Mutating a nanobody against a Marsarchaeota UPF0033 protein

The target is a UPF0033 domain-containing protein from Candidatus Marsarchaeota.

Target sequence: MDFGYQLKLERILDVTGKFCPEPVLRVMQAMESLKKGDLLVVLADDPAAERDLVEWAKRKNYKVVSLEKTGRTIKVVIEKAQ

Starting nanobody, numbered sequentially rather than by an antibody scheme: QVQLVESGGGLVQAGGSLRLSCAASGFTFPILFMRWYRQAPGKEREWVAAIEVDDGYPYYADSVKGRFTISRDNAKNTVYLQMNSLKPEDTAVYYCNVVVKVSSDDLYDYWGQGTQVTVSA

Backbone model:
Amino acid sequence: MDFGYQLKLERILDVTGKFCPEPVLRVMQAMESLKKGDLLVVLADDPAAERDLVEWAKRKNYKVVSLEKTGRTIKVVIEKAQ
Amino acid sequence: QVQLVESGGGLVQAGGSLRLSCAASGFTFPILFMRWYRQAPGKEREWVAAIEVDDGYPYYADSVKGRFTISRDNAKNTVYLQMNSLKPEDTAVYYCNVVVKVSSDDLYDYWGQGTQVTVSA
């Protein structure tokens, strides 16, 4: 039993080279293997992926922890909040 | 046994409308997405629209936004594509596609037989 520590899984998912709606589909699949509080780090380069993933996360009541852009690659960190 | 039964294709004049249907049956794995693709002669198959099964949220290719609407009947596991303001460049065989989750790491998809849509000038 953890004494107040919660071990959070961080999973990296690379969907660069994929375009709508594939990034959302892959994120949806990956979230099924995660537990509440875990983090999914998504790497994408489809211009639509930023909006699609942020909107998807909001619709699922997940939390977008961070969003970073380096060149054409975006990194979206999503917490499975429920 | 998995079946995808497509209907609603046909010949229509430019500016007209058609409604495609795809009824899915026999699936034992959870369906995540139902999608439409199309293929014109001599061209690669291209994605047209998709709908998330759990909440009905739609996605569209830029070429059809504002003209096509994807929708789903949850009770019948049927997806529809309402195609309005049709153009000759929409002429293609339209394919229904269903994506299922086989495991947490595996997706599998199924294809329908296709239905012809022909848009005359």
């Amino acid at each position: 039993m953890d004494f107040g520590y919660q071990l959070k899984l961080e999973r990296i998912l690379d969907v660069t080279g994929k375009f709508c709606p594939e990034p959302v589909l892959r994120v949806m699949q990956a979230m099924e293997s995660l537990k509440k509080g875990d983090l999914l780090v998504v790497l994408a380069d489809d211009p639509a992926a930023e909006r699609d993933l942020v909107e998807w996360a909001k619709r699922k009541n997940y939390k977008v922890v961070s969003l970073e852009k380096t060149g054409r690659t975006i990194k979206v960190v999503i917490e499975k909040a429920q | 046994q998995v079946q995808l039964v497509e209907s609603g294709g046909g010949l229509v004049q430019a500016g007209g409308s058609l409604r495609l249907s795809c009824a899915a049956s026999g699936f034992t794995f959870p369906i995540l997405f139902m999608r439409w693709y199309r293929q014109a002669p001599g061209k690669e198959r291209e994605w047209v629209a998709a709908i998330e099964v759990d909440d009905g949220y739609p996605y569209y290719a830029d070429s059809v936004k504002g003209r096509f609407t994807i929708s789903r009947d949850n009770a019948k596991n049927t997806v529809y594509l309402q195609m309005n303001s049709l153009k000759p460049e929409d002429t293609a065989v339209y394919y229904c596609n269903v994506v299922v989750k086989v495991s947490s790491d595996d997706l599998y998809d199924y294809w329908g037989q296709g239905t012809q849509v022909t848009v005359s000038a």

All structures and outcomes here are computed predictions, and none has been checked by experiment.

The first variant, F33M in the nanobody's CDR1, ranks better than the starting design. The phenylalanine lies against the target's P21, L25 and M28. Methionine keeps P21 and L25 but lets go of M28, as does the neighboring binder residue L32. Less contact can evidently be an improvement, perhaps because a flexible chain fits this hydrophobic patch more easily than a rigid ring. F33M enters the parent sequence, the best design so far, on which each new variant is built and judged.

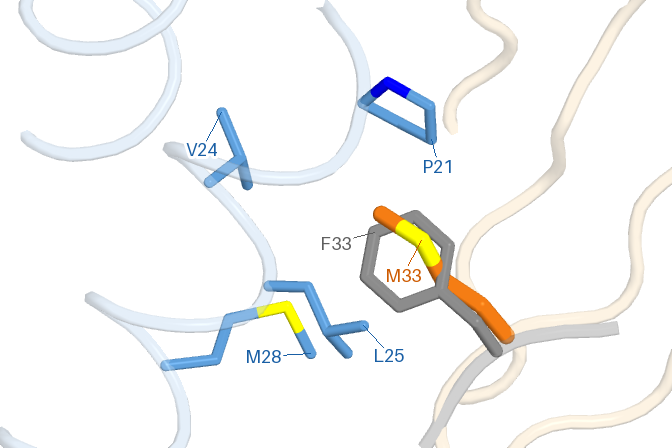
F33M beside target P21, V24, L25 and M28, with the old side chain in gray, the new one in orange and target residues in blue. Each close-up shows one of several predicted models, with close polar atoms joined by dashes; only those that persist from model to model count as bonds in the text.

V99A, in CDR3, is also computed to be favorable. Alanine touches the target's L25 just as valine does, and the differences appear nearby. Binder L32 reaches target Q29, and the backbone hydrogen bond with Q29 passes from binder D105 to S103. Farther off, binder Y59 loses touch with target D52. The smaller side chain may give the loops room to resettle against the helix. The mutation is kept.

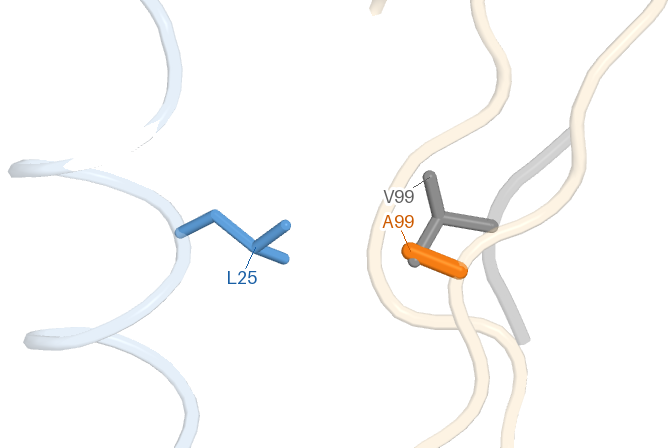
V99A with the target's L25.

Y57H in CDR2 leaves the ranking about where it was. Tyrosine rests against the target's R59, and histidine preserves that contact while adding a hydrogen bond to it. Either flat ring seems a suitable partner for the arginine, and the added bond brings no clear benefit. The parent sequence retains Y57.

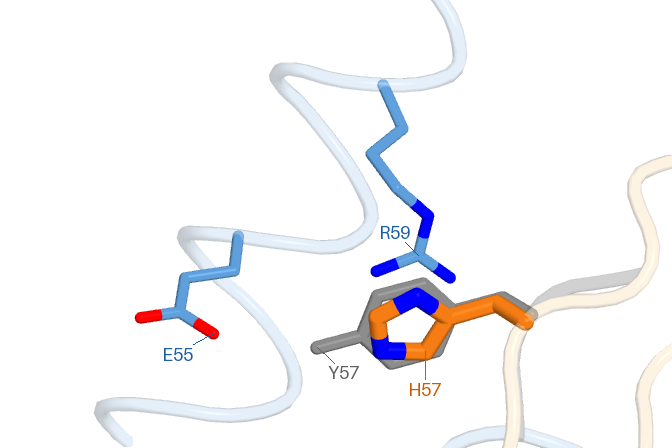
Y57H near target E55 and R59.

Reversing a CDR3 charge with K101E gives a variant that ranks better. Lysine forms a salt bridge with the target's E32, whereas glutamate pairs with the target's R11, and both touch Q29. The surrounding contacts shift as well. Binder L32 leaves L25 for target M28 and E32, and binder M33 picks up V24, while A99 loses L25 and S103 loses its bond to Q29. The gain could come from the new charge pair, the adjusted fit or both. K101E joins F33M and V99A in the parent sequence.

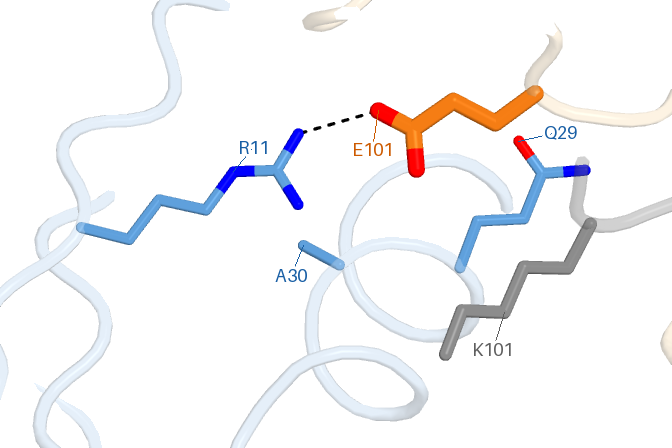
K101E with target R11, Q29 and A30, the old binder laid onto the new pose.

M33F, which restores the original CDR1 residue, ranks far worse. Phenylalanine touches everything methionine does, namely target P21, V24 and L25, and adds M28, so the contacts alone do not explain the drop. Still, methionine comes out ahead in both backgrounds, which suggests that the ring is an awkward shape for this spot. M33 stays.

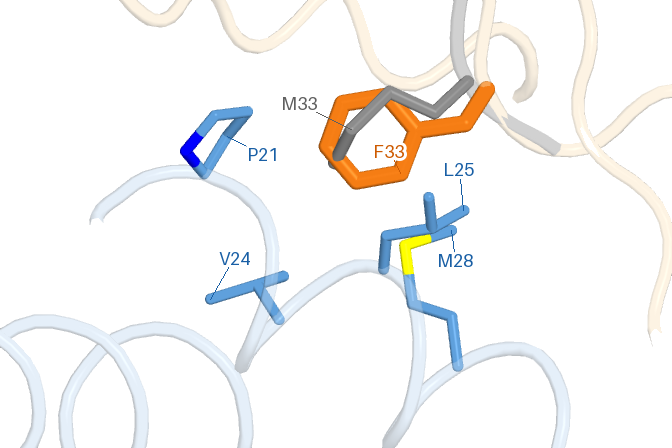
M33F among target P21, V24, L25 and M28.

With L107F in CDR3, the ranking hardly moves. Leucine now sits against the target's R26. Phenylalanine does too and extends to Q29, but binder A99 loses the backbone hydrogen bond it makes with Q29 in the parent sequence. The two effects may cancel, and the mutation is not carried forward.

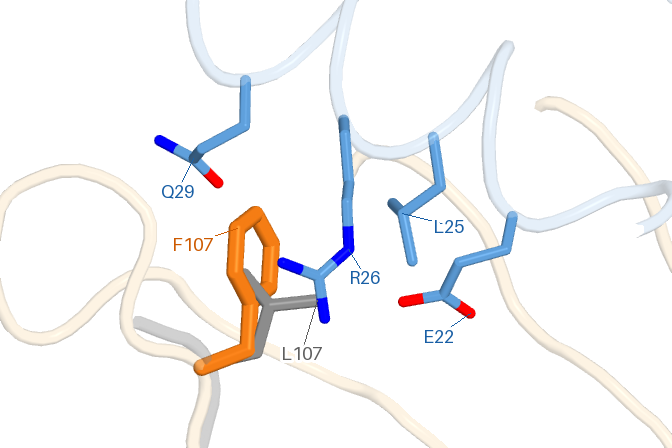
L107F alongside target E22, L25, R26 and Q29.

D55Y, in CDR2, is computed to be roughly neutral. The aspartate forms salt bridges with the target's R59 and K60. Tyrosine instead lies against these residues and hydrogen bonds to the backbone of R59, while binder E52 loses its pairing with K60. Arginine and lysine have long hydrocarbon stems, so packing on them can plausibly make up for lost charge attraction. The parent sequence keeps D55.

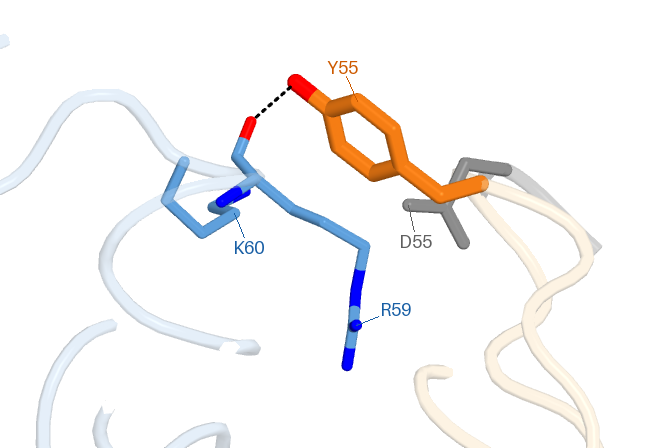
D55Y next to target R59 and K60.

The CDR2 mutation Y57L is computed to be strongly unfavorable. Tyrosine leans on the target's R59, but with leucine the nanobody cannot be placed reliably, so there are no new contacts to read. Given that histidine is tolerated, the position probably needs a flat aromatic face more than hydrophobic bulk. Leucine is dropped.

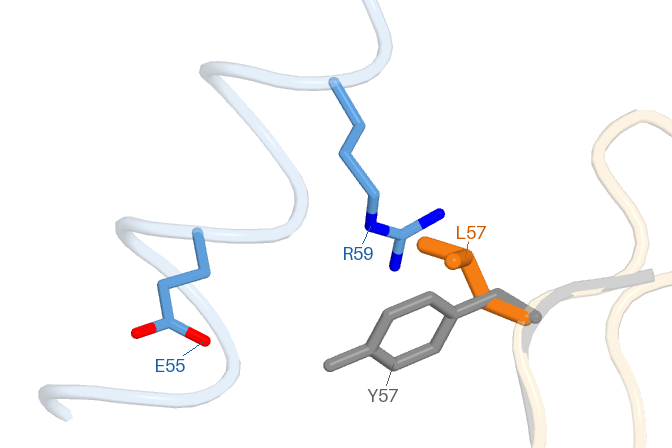
Y57L near target E55 and R59, the variant laid onto the earlier design's pose.

Y59S, also in CDR2, ranks far below the parent sequence and is discarded. This binder tyrosine covers the target's C20, P21 and V24 and hydrogen bonds to the target's R59. Serine has a hydroxyl too, but makes no consistent contact, presumably because it is too short. The effects spread: binder L32 slips from target M28 and E32 back to L25, A99 returns to L25, and M33 loses V24. Binder K65 also ends up near the like-charged target R51. The tyrosine appears to help set how the whole nanobody sits.

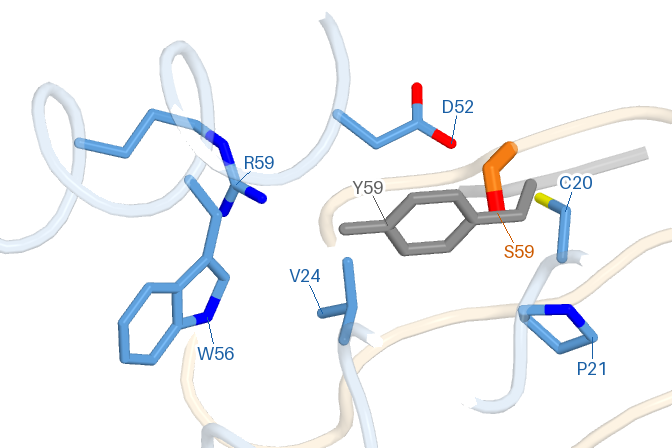
Y59S with target C20, P21, V24, D52, W56 and R59.

In CDR3, D105Q ranks about level with the parent sequence. Glutamine gives up the aspartate's salt bridge with the target's R11, while keeping the contact with L13 and the backbone hydrogen bond with R26. The charge seems dispensable, possibly because binder E101 also pairs with R11. With nothing gained, D105 remains.

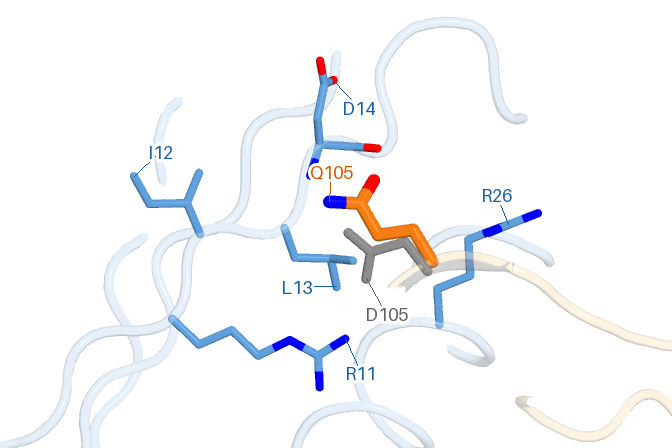
D105Q beside target R11, I12, L13, D14 and R26.

R35G, at the end of CDR1, ranks much worse. Arginine makes a salt bridge with the target's E22, and glycine, lacking a side chain, has no lasting contact with the target. Binder L32, M33 and A99 rearrange as they do in Y59S. The charge pair is probably an anchor, although glycine may also loosen the nanobody's own structure, and this variant cannot separate the two effects. R35 is retained.

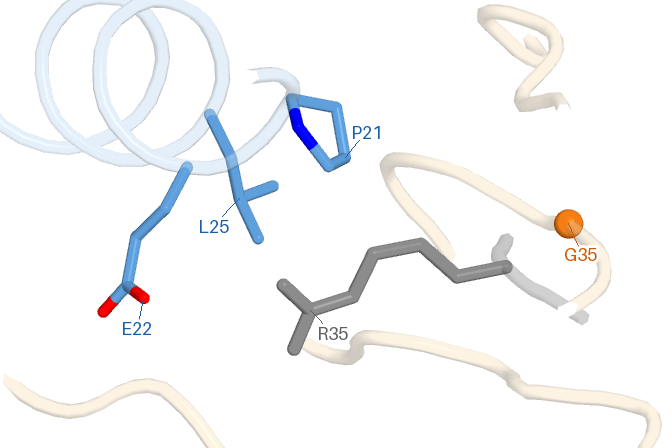
R35G with target P21, E22 and L25.

Y59D in CDR2 is computed to be highly unfavorable. The tyrosine's packing on target C20, P21 and V24 disappears, along with its hydrogen bond to target R59, and the aspartate lands near the target's negatively charged D52. The other binder contacts shift just as with serine. Repulsion may add to the cost, but since uncharged serine also fares badly, the missing ring is the likelier common cause. The parent sequence is unchanged.

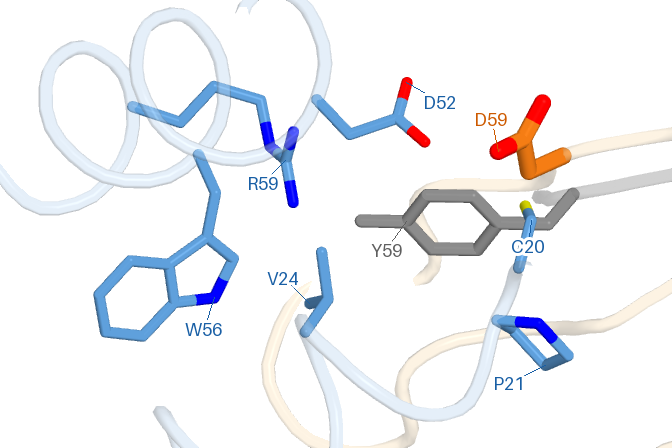
Y59D with target C20, P21, V24, D52, W56 and R59.

The ranking is far worse for Y57S in CDR2, which is set aside. Serine hydrogen bonds to the target's R59 but no longer packs against it as tyrosine does. Binder Y59 loses P21, binder L32 leaves target M28 and E32 for L25, A99 touches L25 again, and K65 approaches target R51. Histidine and serine both bond to the arginine, yet only histidine holds its rank, which again points to the ring.

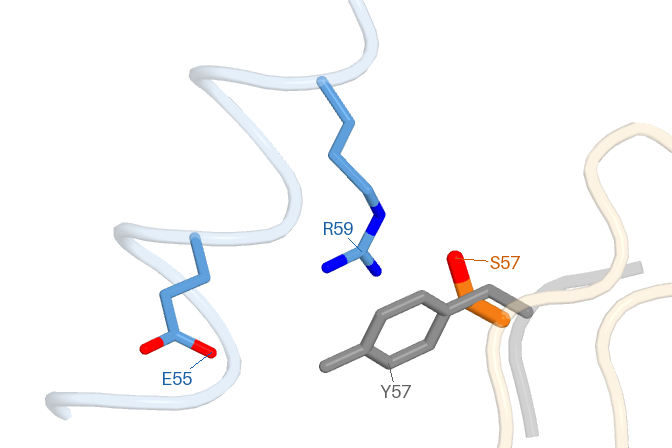
Y57S near target E55 and R59.

Placing a tyrosine in CDR2 with E52Y ranks far worse. The binder's glutamate touches target M28 and forms salt bridges with target R59 and K60, whereas the variant yields no dependable model of the complex. Lost charge, added bulk or both could be responsible. A swap from acid to tyrosine that is tolerated at binder position 55 thus does not transfer to position 52, and E52 stays.

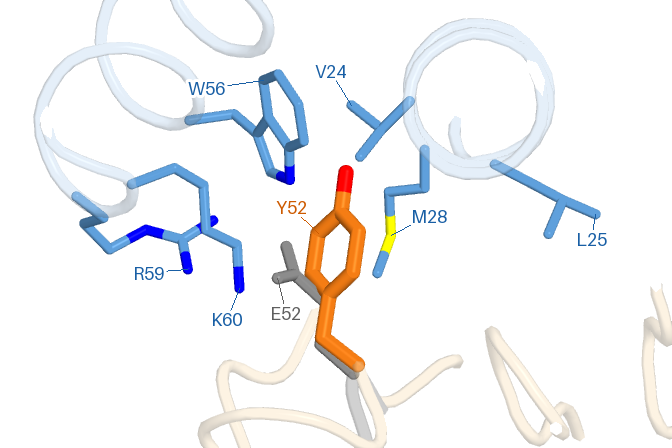
E52Y among target V24, L25, M28, W56, R59 and K60, the variant laid onto the earlier design's pose.

E52D, at the same binder position, makes little difference to the ranking. The shorter acid no longer reaches target M28 but still pairs with target R59 and K60. Meanwhile, binder Y57 gains a hydrogen bond to target E55, and binder Y59 loses P21. A modestly sized, negative side chain seems to matter more than the contact with M28. The parent sequence keeps its glutamate.

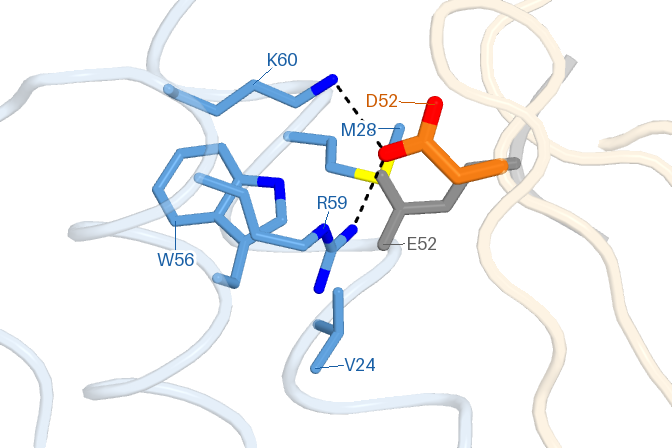
E52D with target V24, M28, W56, R59 and K60.

Y59V in CDR2 is computed to be very unfavorable and is not adopted. The tyrosine's hold on target C20, P21, V24 and R59 gives way to a complex too uncertain to interpret. Valine is hydrophobic, but like serine and aspartate it probably lacks the reach and broad face needed here.

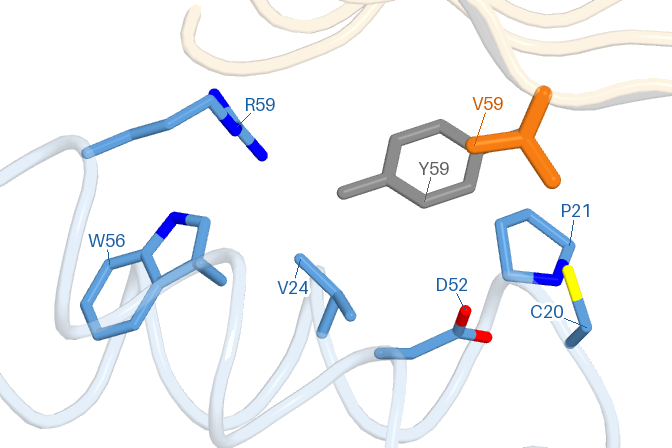
Y59V with target C20, P21, V24, D52, W56 and R59, the variant laid onto the earlier design's pose.

The best design overall is F33M/V99A/K101E, which ranks far better than the starting nanobody and has a confidently predicted interface.

Final sequence: QVQLVESGGGLVQAGGSLRLSCAASGFTFPILMMRWYRQAPGKEREWVAAIEVDDGYPYYADSVKGRFTISRDNAKNTVYLQMNSLKPEDTAVYYCNVAVEVSSDDLYDYWGQGTQVTVSA

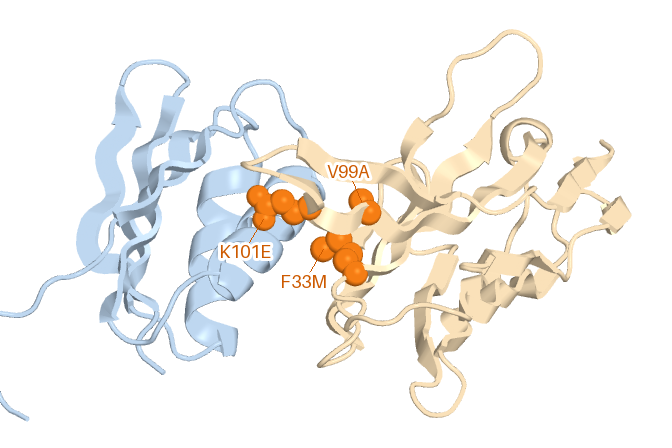
The final complex, with the target in pale blue, the binder in pale orange and the side chains that differ from the start as orange spheres.

On the target's hydrophobic patch at C20, P21, V24 and L25, the predictions favor a binder with tyrosine at position 59 and methionine at 33. Binder W47 and A50 also touch this patch, and L32 covers the adjoining helix, though none of these is varied. Around the patch, the predictions favor matched charges: arginine at binder position 35 for target E22, either acid at 52 for target R59 and K60, and glutamate over lysine at 101, within reach of target R11. They also prefer an aromatic ring at binder position 57 against target R59, and alanine over valine at 99.

Binder positions 55, 105 and 107 accept the substitutions tried without a clear gain. The changes to avoid, by these predictions, are phenylalanine at 33, glycine at 35, tyrosine at 52, and the loss of the ring at either 57 or 59.